Mutations in a minibinder against a LytR/AlgR response regulator

The target was a LytR/AlgR family response regulator transcription factor from Bifidobacterium.

Target sequence: MRIPLADIRYLDVRRNYVTVHADRDYTVKRPLGEFEAELGDGFCRVGRAMIVNLRRIRCVGRSSVQLTDGTTLPLPRGAYEPLNRAIIDQT

Starting binder sequence: SEEEEEYADFMNSPEFKELLKEFKENGPKAVMEKLWKEAQESGFKKAQKYLTYIYRYYNKLNSKDSSRYFDLKA

Computed backbone of the complex, before any changes:
Amino acid sequence: MRIPLADIRYLDVRRNYVTVHADRDYTVKRPLGEFEAELGDGFCRVGRAMIVNLRRIRCVGRSSVQLTDGTTLPLPRGAYEPLNRAIIDQT
Amino acid sequence: SEEEEEYADFMNSPEFKELLKEFKENGPKAVMEKLWKEAQESGFKKAQKYLTYIYRYYNKLNSKDSSRYFDLKA
Repeated sequence: MRIPLADIRYLDVRRNYVTVHADRDYTVKRPLGEFEAELGDGFCRVGRAMIVNLRRIRCVGRSSVQLTDGTTLPLPRGAYEPLNRAIIDQT
Repeated sequence: SEEEEEYADFMNSPEFKELLKEFKENGPKAVMEKLWKEAQESGFKKAQKYLTYIYRYYNKLNSKDSSRYFDLKA
């Protein structure tokens, strides 16, 4: 199954299942680290449990990140600074 | 929404016009580095917000992409 990278908003993991949040949700049993390696520089690991598409970021607070579709995700402690750095480096 | 109105207001502001001049002269990364430094050194939350607005503007200009795909079960 091929998913346009631009359609992927974020990924999260619960136990050993990764959900790819795109035009719909796709759930597979694979390590999050495999997705991180394959998705590349346009995507940023956020804590242990998420990967966010940097092009889908609308705003970044100290405890949350809002995506362009209005989705608000919790931002783990210590993720604020690396996320802002990733945004700048992507540019 | 309130955020979209705030972004639109920024895009019409004198602050954006100044940042756009820097954007054109020094590039978007330099502007964002400056804004990030201001946000960290002064605790100025508005500077970090301006950083995200400049990033959004940059992405609009560079939206020509990419038929790149992720193969979920290859």

All structures and binding effects described here were computed, not measured.

The first step combined Asn62Ser, Tyr69Phe and Asp71Thr. The binder's Asn62 backbone had hydrogen-bonded to target Arg55, Tyr69 had rested against target Arg2, Ile3 and Pro4, and Asp71 had made only glancing contact. The variant was predicted to roughly keep its affinity, so the starting design remained the parent. Serine also bonded to Arg55 and phenylalanine covered the same residues, suggesting that the tyrosine hydroxyl was dispensable.

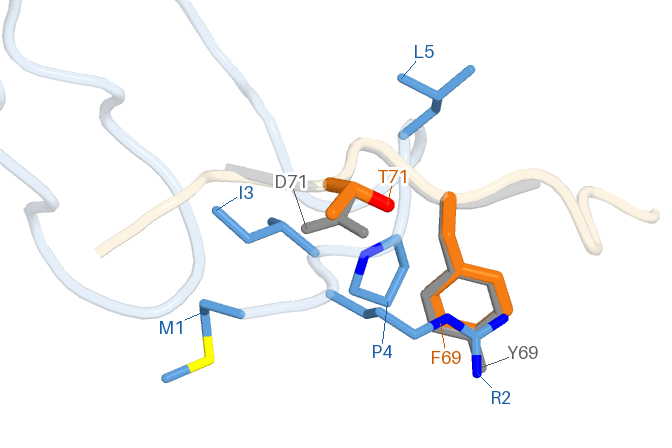
Tyr69Phe and Asp71Thr beside target Met1 through Leu5, with old side chains gray, new ones orange and target residues blue. In every panel, a dashed line is a polar contact in that particular model; the text counts only contacts that most of the models share.

Glu33Asp shortened a binder side chain that formed a salt bridge with target Arg85 and lay against Ile88. This mutation hurt predicted binding badly. Aspartate kept the charge but held no steady contact, probably for lack of reach.

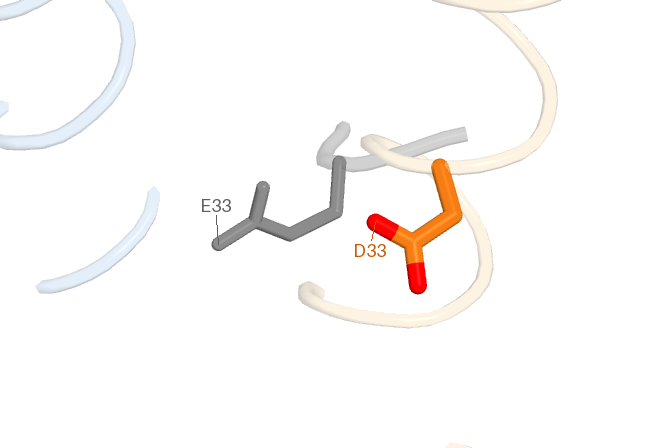
Glu33Asp, with the old binder laid onto the new pose and no target residue near enough to draw.

Tyr58Gln replaced a ring that leaned on target Thr91. It left the modelled interaction about as strong. Glutamine only grazed Thr91, but new contacts from binder Lys29 and Gln48 may have compensated.

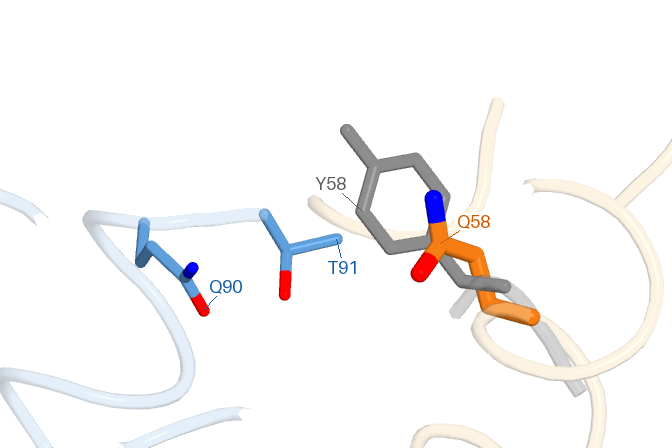
Tyr58Gln near target Gln90 and Thr91.

Tyr58Leu put a branched hydrocarbon at the same site beside target Thr91. Predicted binding worsened greatly. No reliable pose emerged, so contacts could not explain why leucine fared so differently from glutamine.

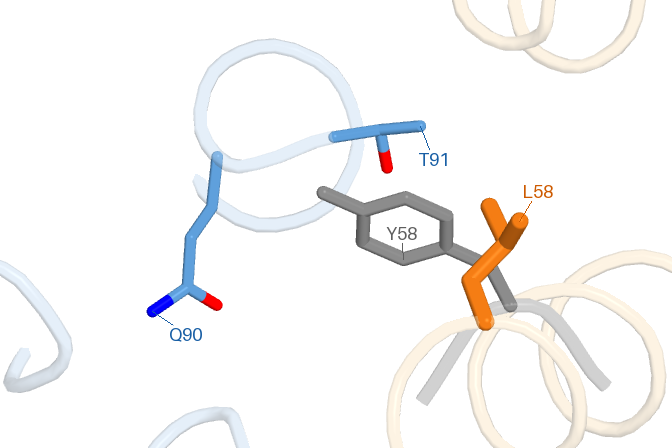
Tyr58Leu near target Gln90 and Thr91.

The next step paired Trp36Phe with Ala74Gln. The tryptophan had lain against target Tyr80, Glu81, Asn84 and Ile88, while the alanine had no steady partner. Given these mutations, the variant was expected to surpass the parent in binding, and it became the new parent. Phenylalanine kept the same neighbours, and glutamine reached target Val28. Binder Lys29 gained a salt bridge to target Asp89, and binder Ala39 a backbone hydrogen bond to target Arg62. The smaller ring may have seated its helix better, though neither mutation was tested alone.

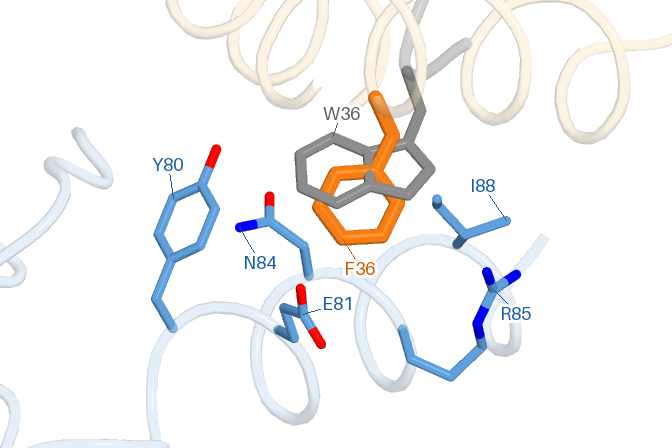
Trp36Phe among target Tyr80, Glu81, Asn84, Arg85 and Ile88.

Glu33Lys, Ser63Asn and Leu72Val came together. The glutamate had paired with target Arg85, the serine had brushed target Arg55, and the leucine had nestled among target Met1, Ile3, Tyr26, Val28 and Phe35. The variant was predicted to lose much affinity and could not be placed reliably. A positive charge facing Arg85 and an underfilled hydrophobic patch were both plausible causes.

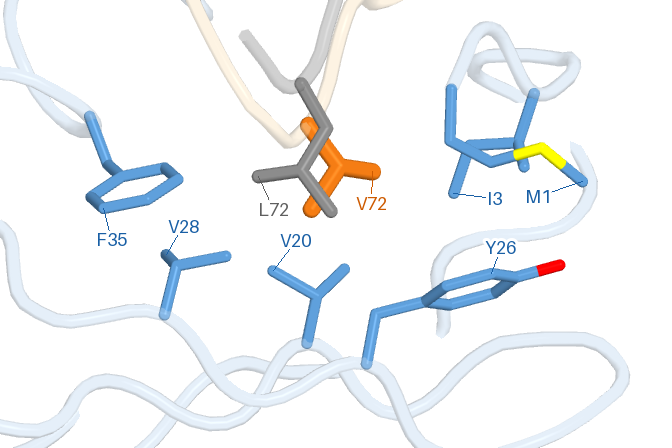
Leu72Val among target Met1, Ile3, Val20, Tyr26, Val28 and Phe35.

Ala39Glu altered the helical residue whose backbone bonded to target Arg62. The mutation was computed to harm binding severely. Glutamate found no lasting partner and the binder shifted, suggesting that the original pose could not accommodate a long, charged side chain here.

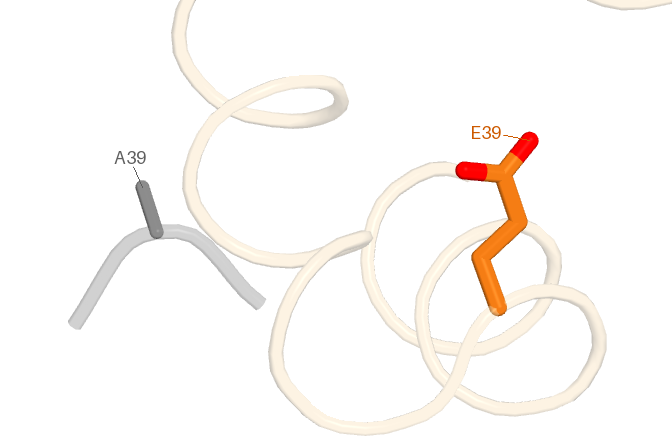
Ala39Glu, with the old binder laid onto the new pose and no target residue near enough to draw.

Lys29Leu replaced a lysine that paired with target Asp89 and hydrogen-bonded to the backbone of target Ile88. It greatly weakened the predicted interaction. The binder moved, bringing leucine against target Tyr80 and pulling binder Met32 off target Ile87 and Ile88. The lysine's polar tip had probably helped align the helices.

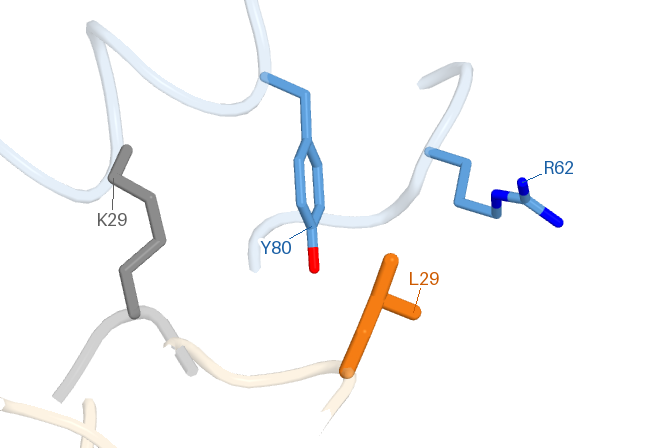
Lys29Leu near target Arg62 and Tyr80, with the old binder laid onto the new pose.

Lys73Asn changed a tail residue that skimmed target Arg30. Predicted binding held, and the parent stayed. Asparagine bonded to the backbone of target Met1, a gain perhaps offset by loss of the binder's Lys29 salt bridge.

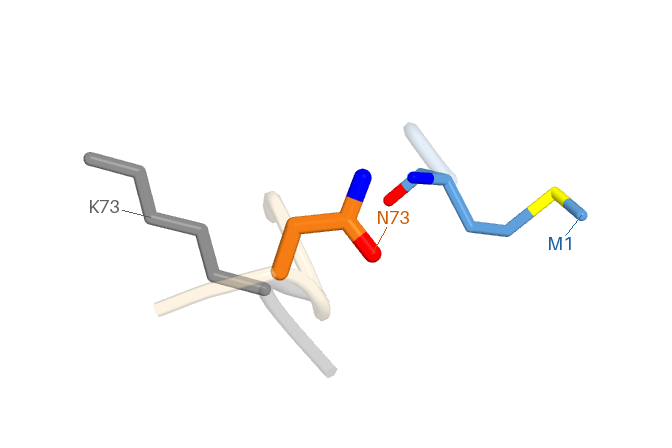
Lys73Asn beside target Met1.

Glu3Gln was paired with Tyr55Met. The glutamate had formed a salt bridge with target Arg58; the tyrosine had bonded to the backbone of target Leu54 and covered Ile87 and Thr91. The variant was expected to fall far short of the parent in binding. Glutamine lost the bridge, and methionine kept only Ile87. Either lost polar interaction could have mattered.

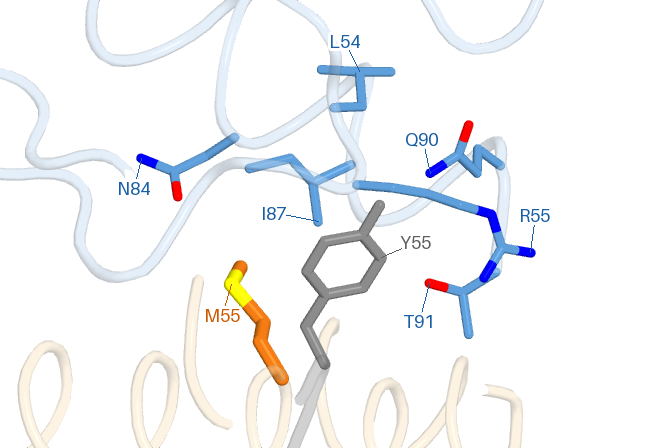
Tyr55Met near target Leu54, Ile87, Gln90 and Thr91.

Gln48Asn shortened an amide side chain that hydrogen-bonded to target Tyr80 and Asn84. The variant gained predicted affinity and became the parent. Asparagine kept Tyr80 and exchanged Asn84 for the backbone of target Val60, while binder Phe44 settled against target Arg62 and Tyr80. The shorter amide apparently suited the gap between the target's strand and helix.

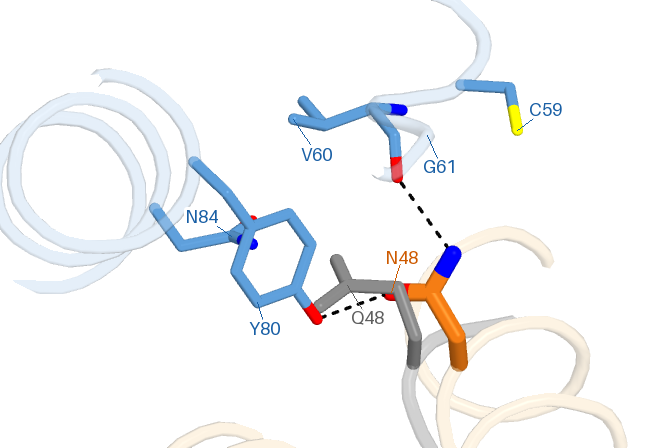
Gln48Asn near target Val60, Tyr80 and Asn84.

Lys29Arg, Phe70Tyr and Leu72Gln followed. The lysine had bonded to the backbone of target Asp89, the phenylalanine had touched target Ile8, Phe35, Glu38 and Leu39, and the leucine had filled the adjoining hydrophobic patch. Together they hurt predicted binding. Arginine paired with Asp89 but approached the like charge of target Arg85, and tyrosine bonded to target Arg30 and Glu38. Glutamine retained only target Met1, so lost nonpolar packing may have outweighed the new bonds.

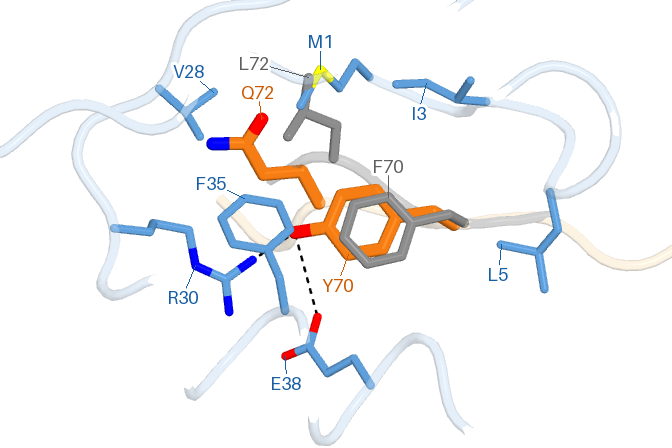
Phe70Tyr and Leu72Gln near target Met1, Ile3, Arg30, Phe35 and Glu38.

Phe44Glu and Phe70Val removed two rings, one against target Arg62 and Tyr80, the other beside target Phe35. The modelled strength of the interaction scarcely changed, and neither was kept. Glutamate made no steady contact. Valine preserved the backbone pairing with target Ile3 and touched Leu5, Phe35, Glu38 and Leu39, suggesting that a smaller hydrophobic residue could serve.

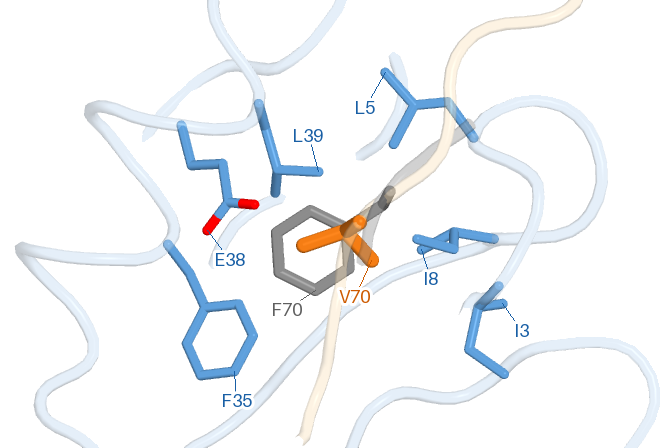
Phe70Val among target Ile3, Leu5, Ile8, Phe35, Glu38 and Leu39.

Thr52Ser and Tyr58Met changed residues resting on target Cys59 and Thr91, respectively. Predicted binding worsened. Serine still met Cys59, but methionine hardly reached Thr91, and binder Tyr55 lost its hydrogen bonds to target Leu54 and Gln90. Since glutamine at binder position 58 had been tolerated with similarly faint contact, the disturbance of Tyr55 seemed the likelier cause.

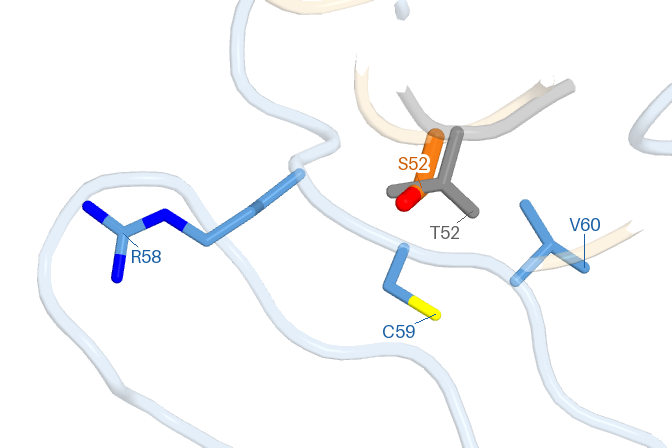
Thr52Ser beside target Arg58, Cys59 and Val60.

Leu51Tyr accompanied Tyr55Ile. The leucine had grazed target Tyr80 and Asn84; the tyrosine had bonded to target Leu54 and Gln90 while lying against Ile57, Ile87 and Thr91. Given this pair, the variant was expected to bind far less well than the parent. The new tyrosine bonded to Asn84, but isoleucine kept only Ile87, and binder Asn48 lost its bond to target Val60. This again pointed to a need for binder Tyr55, although added bulk at position 51 could have contributed.

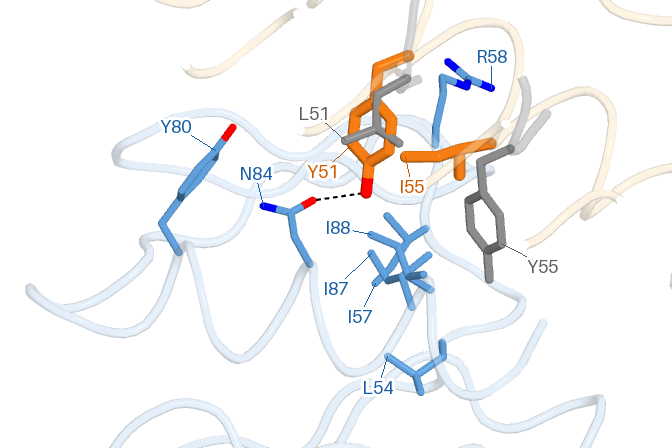
Tyr55Ile and Leu51Tyr near target Leu54, Ile57, Tyr80, Asn84 and Ile87.

Met32Leu changed a side chain lying on target Ile88 and Thr91. The variant roughly kept its predicted affinity and was not carried forward. Leucine touched both residues, so nonpolar bulk appeared sufficient.

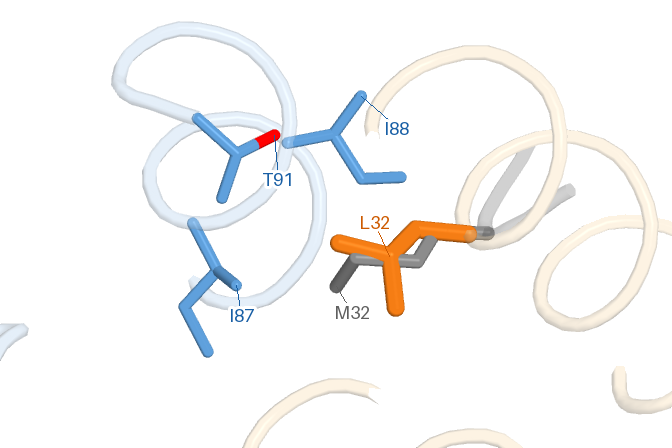
Met32Leu beside target Ile87, Ile88 and Thr91.

Phe44Asp, Asn48Leu and Leu72Trp changed, respectively, the ring on target Arg62 and Tyr80, the amide linking target Val60 and Tyr80, and the leucine in the hydrophobic patch. The combination did great harm to computed binding. Aspartate had no steady partner, and the new leucine touched Tyr80 without either hydrogen bond. Tryptophan reached target Val20 but gave up Tyr26 and Phe35. Both the lost bonds and a poorly fitting ring may have been responsible.

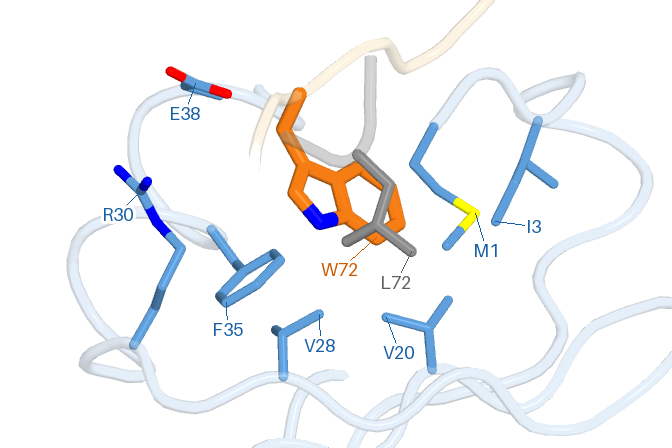
Leu72Trp near target Met1, Ile3, Val20, Val28 and Phe35.

Phe44Ser, Thr52Asn and Asn62Thr replaced that same phenylalanine, the threonine on target Cys59, and the asparagine whose backbone bonded to target Arg55. They strengthened the predicted interaction, and the variant became the parent. Serine made no steady contact, the new asparagine kept Cys59 and bonded to the backbone of target Val60, and the new threonine added a side-chain bond to Arg55, as did binder Asn59. These bonds plausibly explained the gain, though no single mutation could be credited.

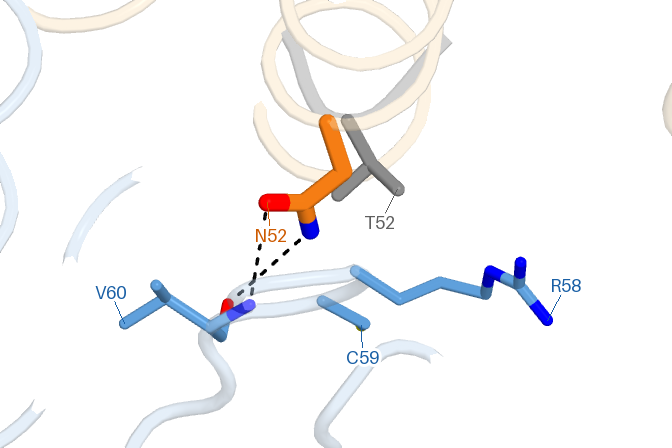
Thr52Asn beside target Arg58, Cys59 and Val60.

Phe23Tyr, Ala39Ser and Gln40Tyr were made together. The phenylalanine had no steady partner, the alanine's backbone had bonded to target Arg62, and the glutamine to target Glu81. Predicted binding held, leaving the parent in place. Binder Tyr23 stayed unengaged, the small serine added bonds to target Arg62 and Tyr80, and binder Tyr40 kept the Glu81 bond while reaching Tyr80. Loss of the salt bridge from binder Glu4 to target Arg58 may have cancelled these gains.

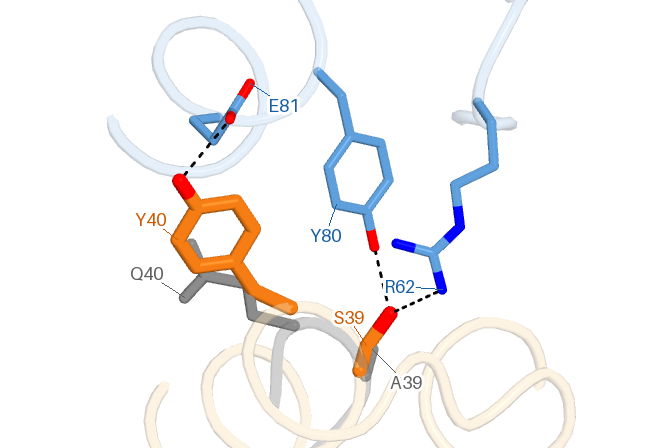
Gln40Tyr and Ala39Ser near target Arg62, Tyr80 and Glu81.

The best design carried Trp36Phe, Phe44Ser, Gln48Asn, Thr52Asn, Asn62Thr and Ala74Gln. It had a confidently modelled interface and was predicted to bind far better than the starting design.

Final binder sequence: SEEEEEYADFMNSPEFKELLKEFKENGPKAVMEKLFKEAQESGSKKANKYLNYIYRYYNKLTSKDSSRYFDLKQ

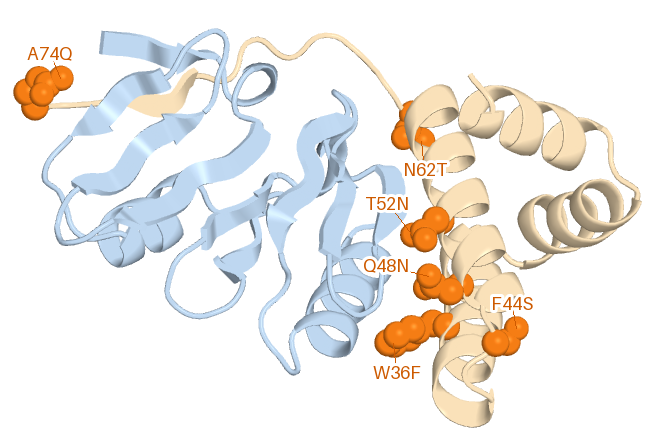
The final complex, with the target pale blue, the binder pale orange and side chains that differ from the start as orange spheres.

The predictions favored a binder that engaged two target surfaces. Along the target helix from Tyr80 to Gln90, they favored nonpolar binder residues, Phe36 and methionine or leucine at 32, flanked by the long, charged Lys29 and Glu33, with Tyr55 supplying both packing and hydrogen bonds. Nearby, binder Asn48 and Asn52 suited the backbone of target Val60, and a small polar residue at 62 suited target Arg55. On the second surface, the binder's strand paired with target Met1 through Leu5, with a hydrophobic residue favored at binder position 70 and leucine at 72.

The predictions disfavored shortening binder Glu33, leucine at 29 or 58, and glutamate in place of a small residue at 39. Every variant that replaced binder Tyr55 or Leu72 also lost predicted affinity, though always alongside other mutations. New hydrogen bonds were no guarantee of a gain when established contacts were given up for them.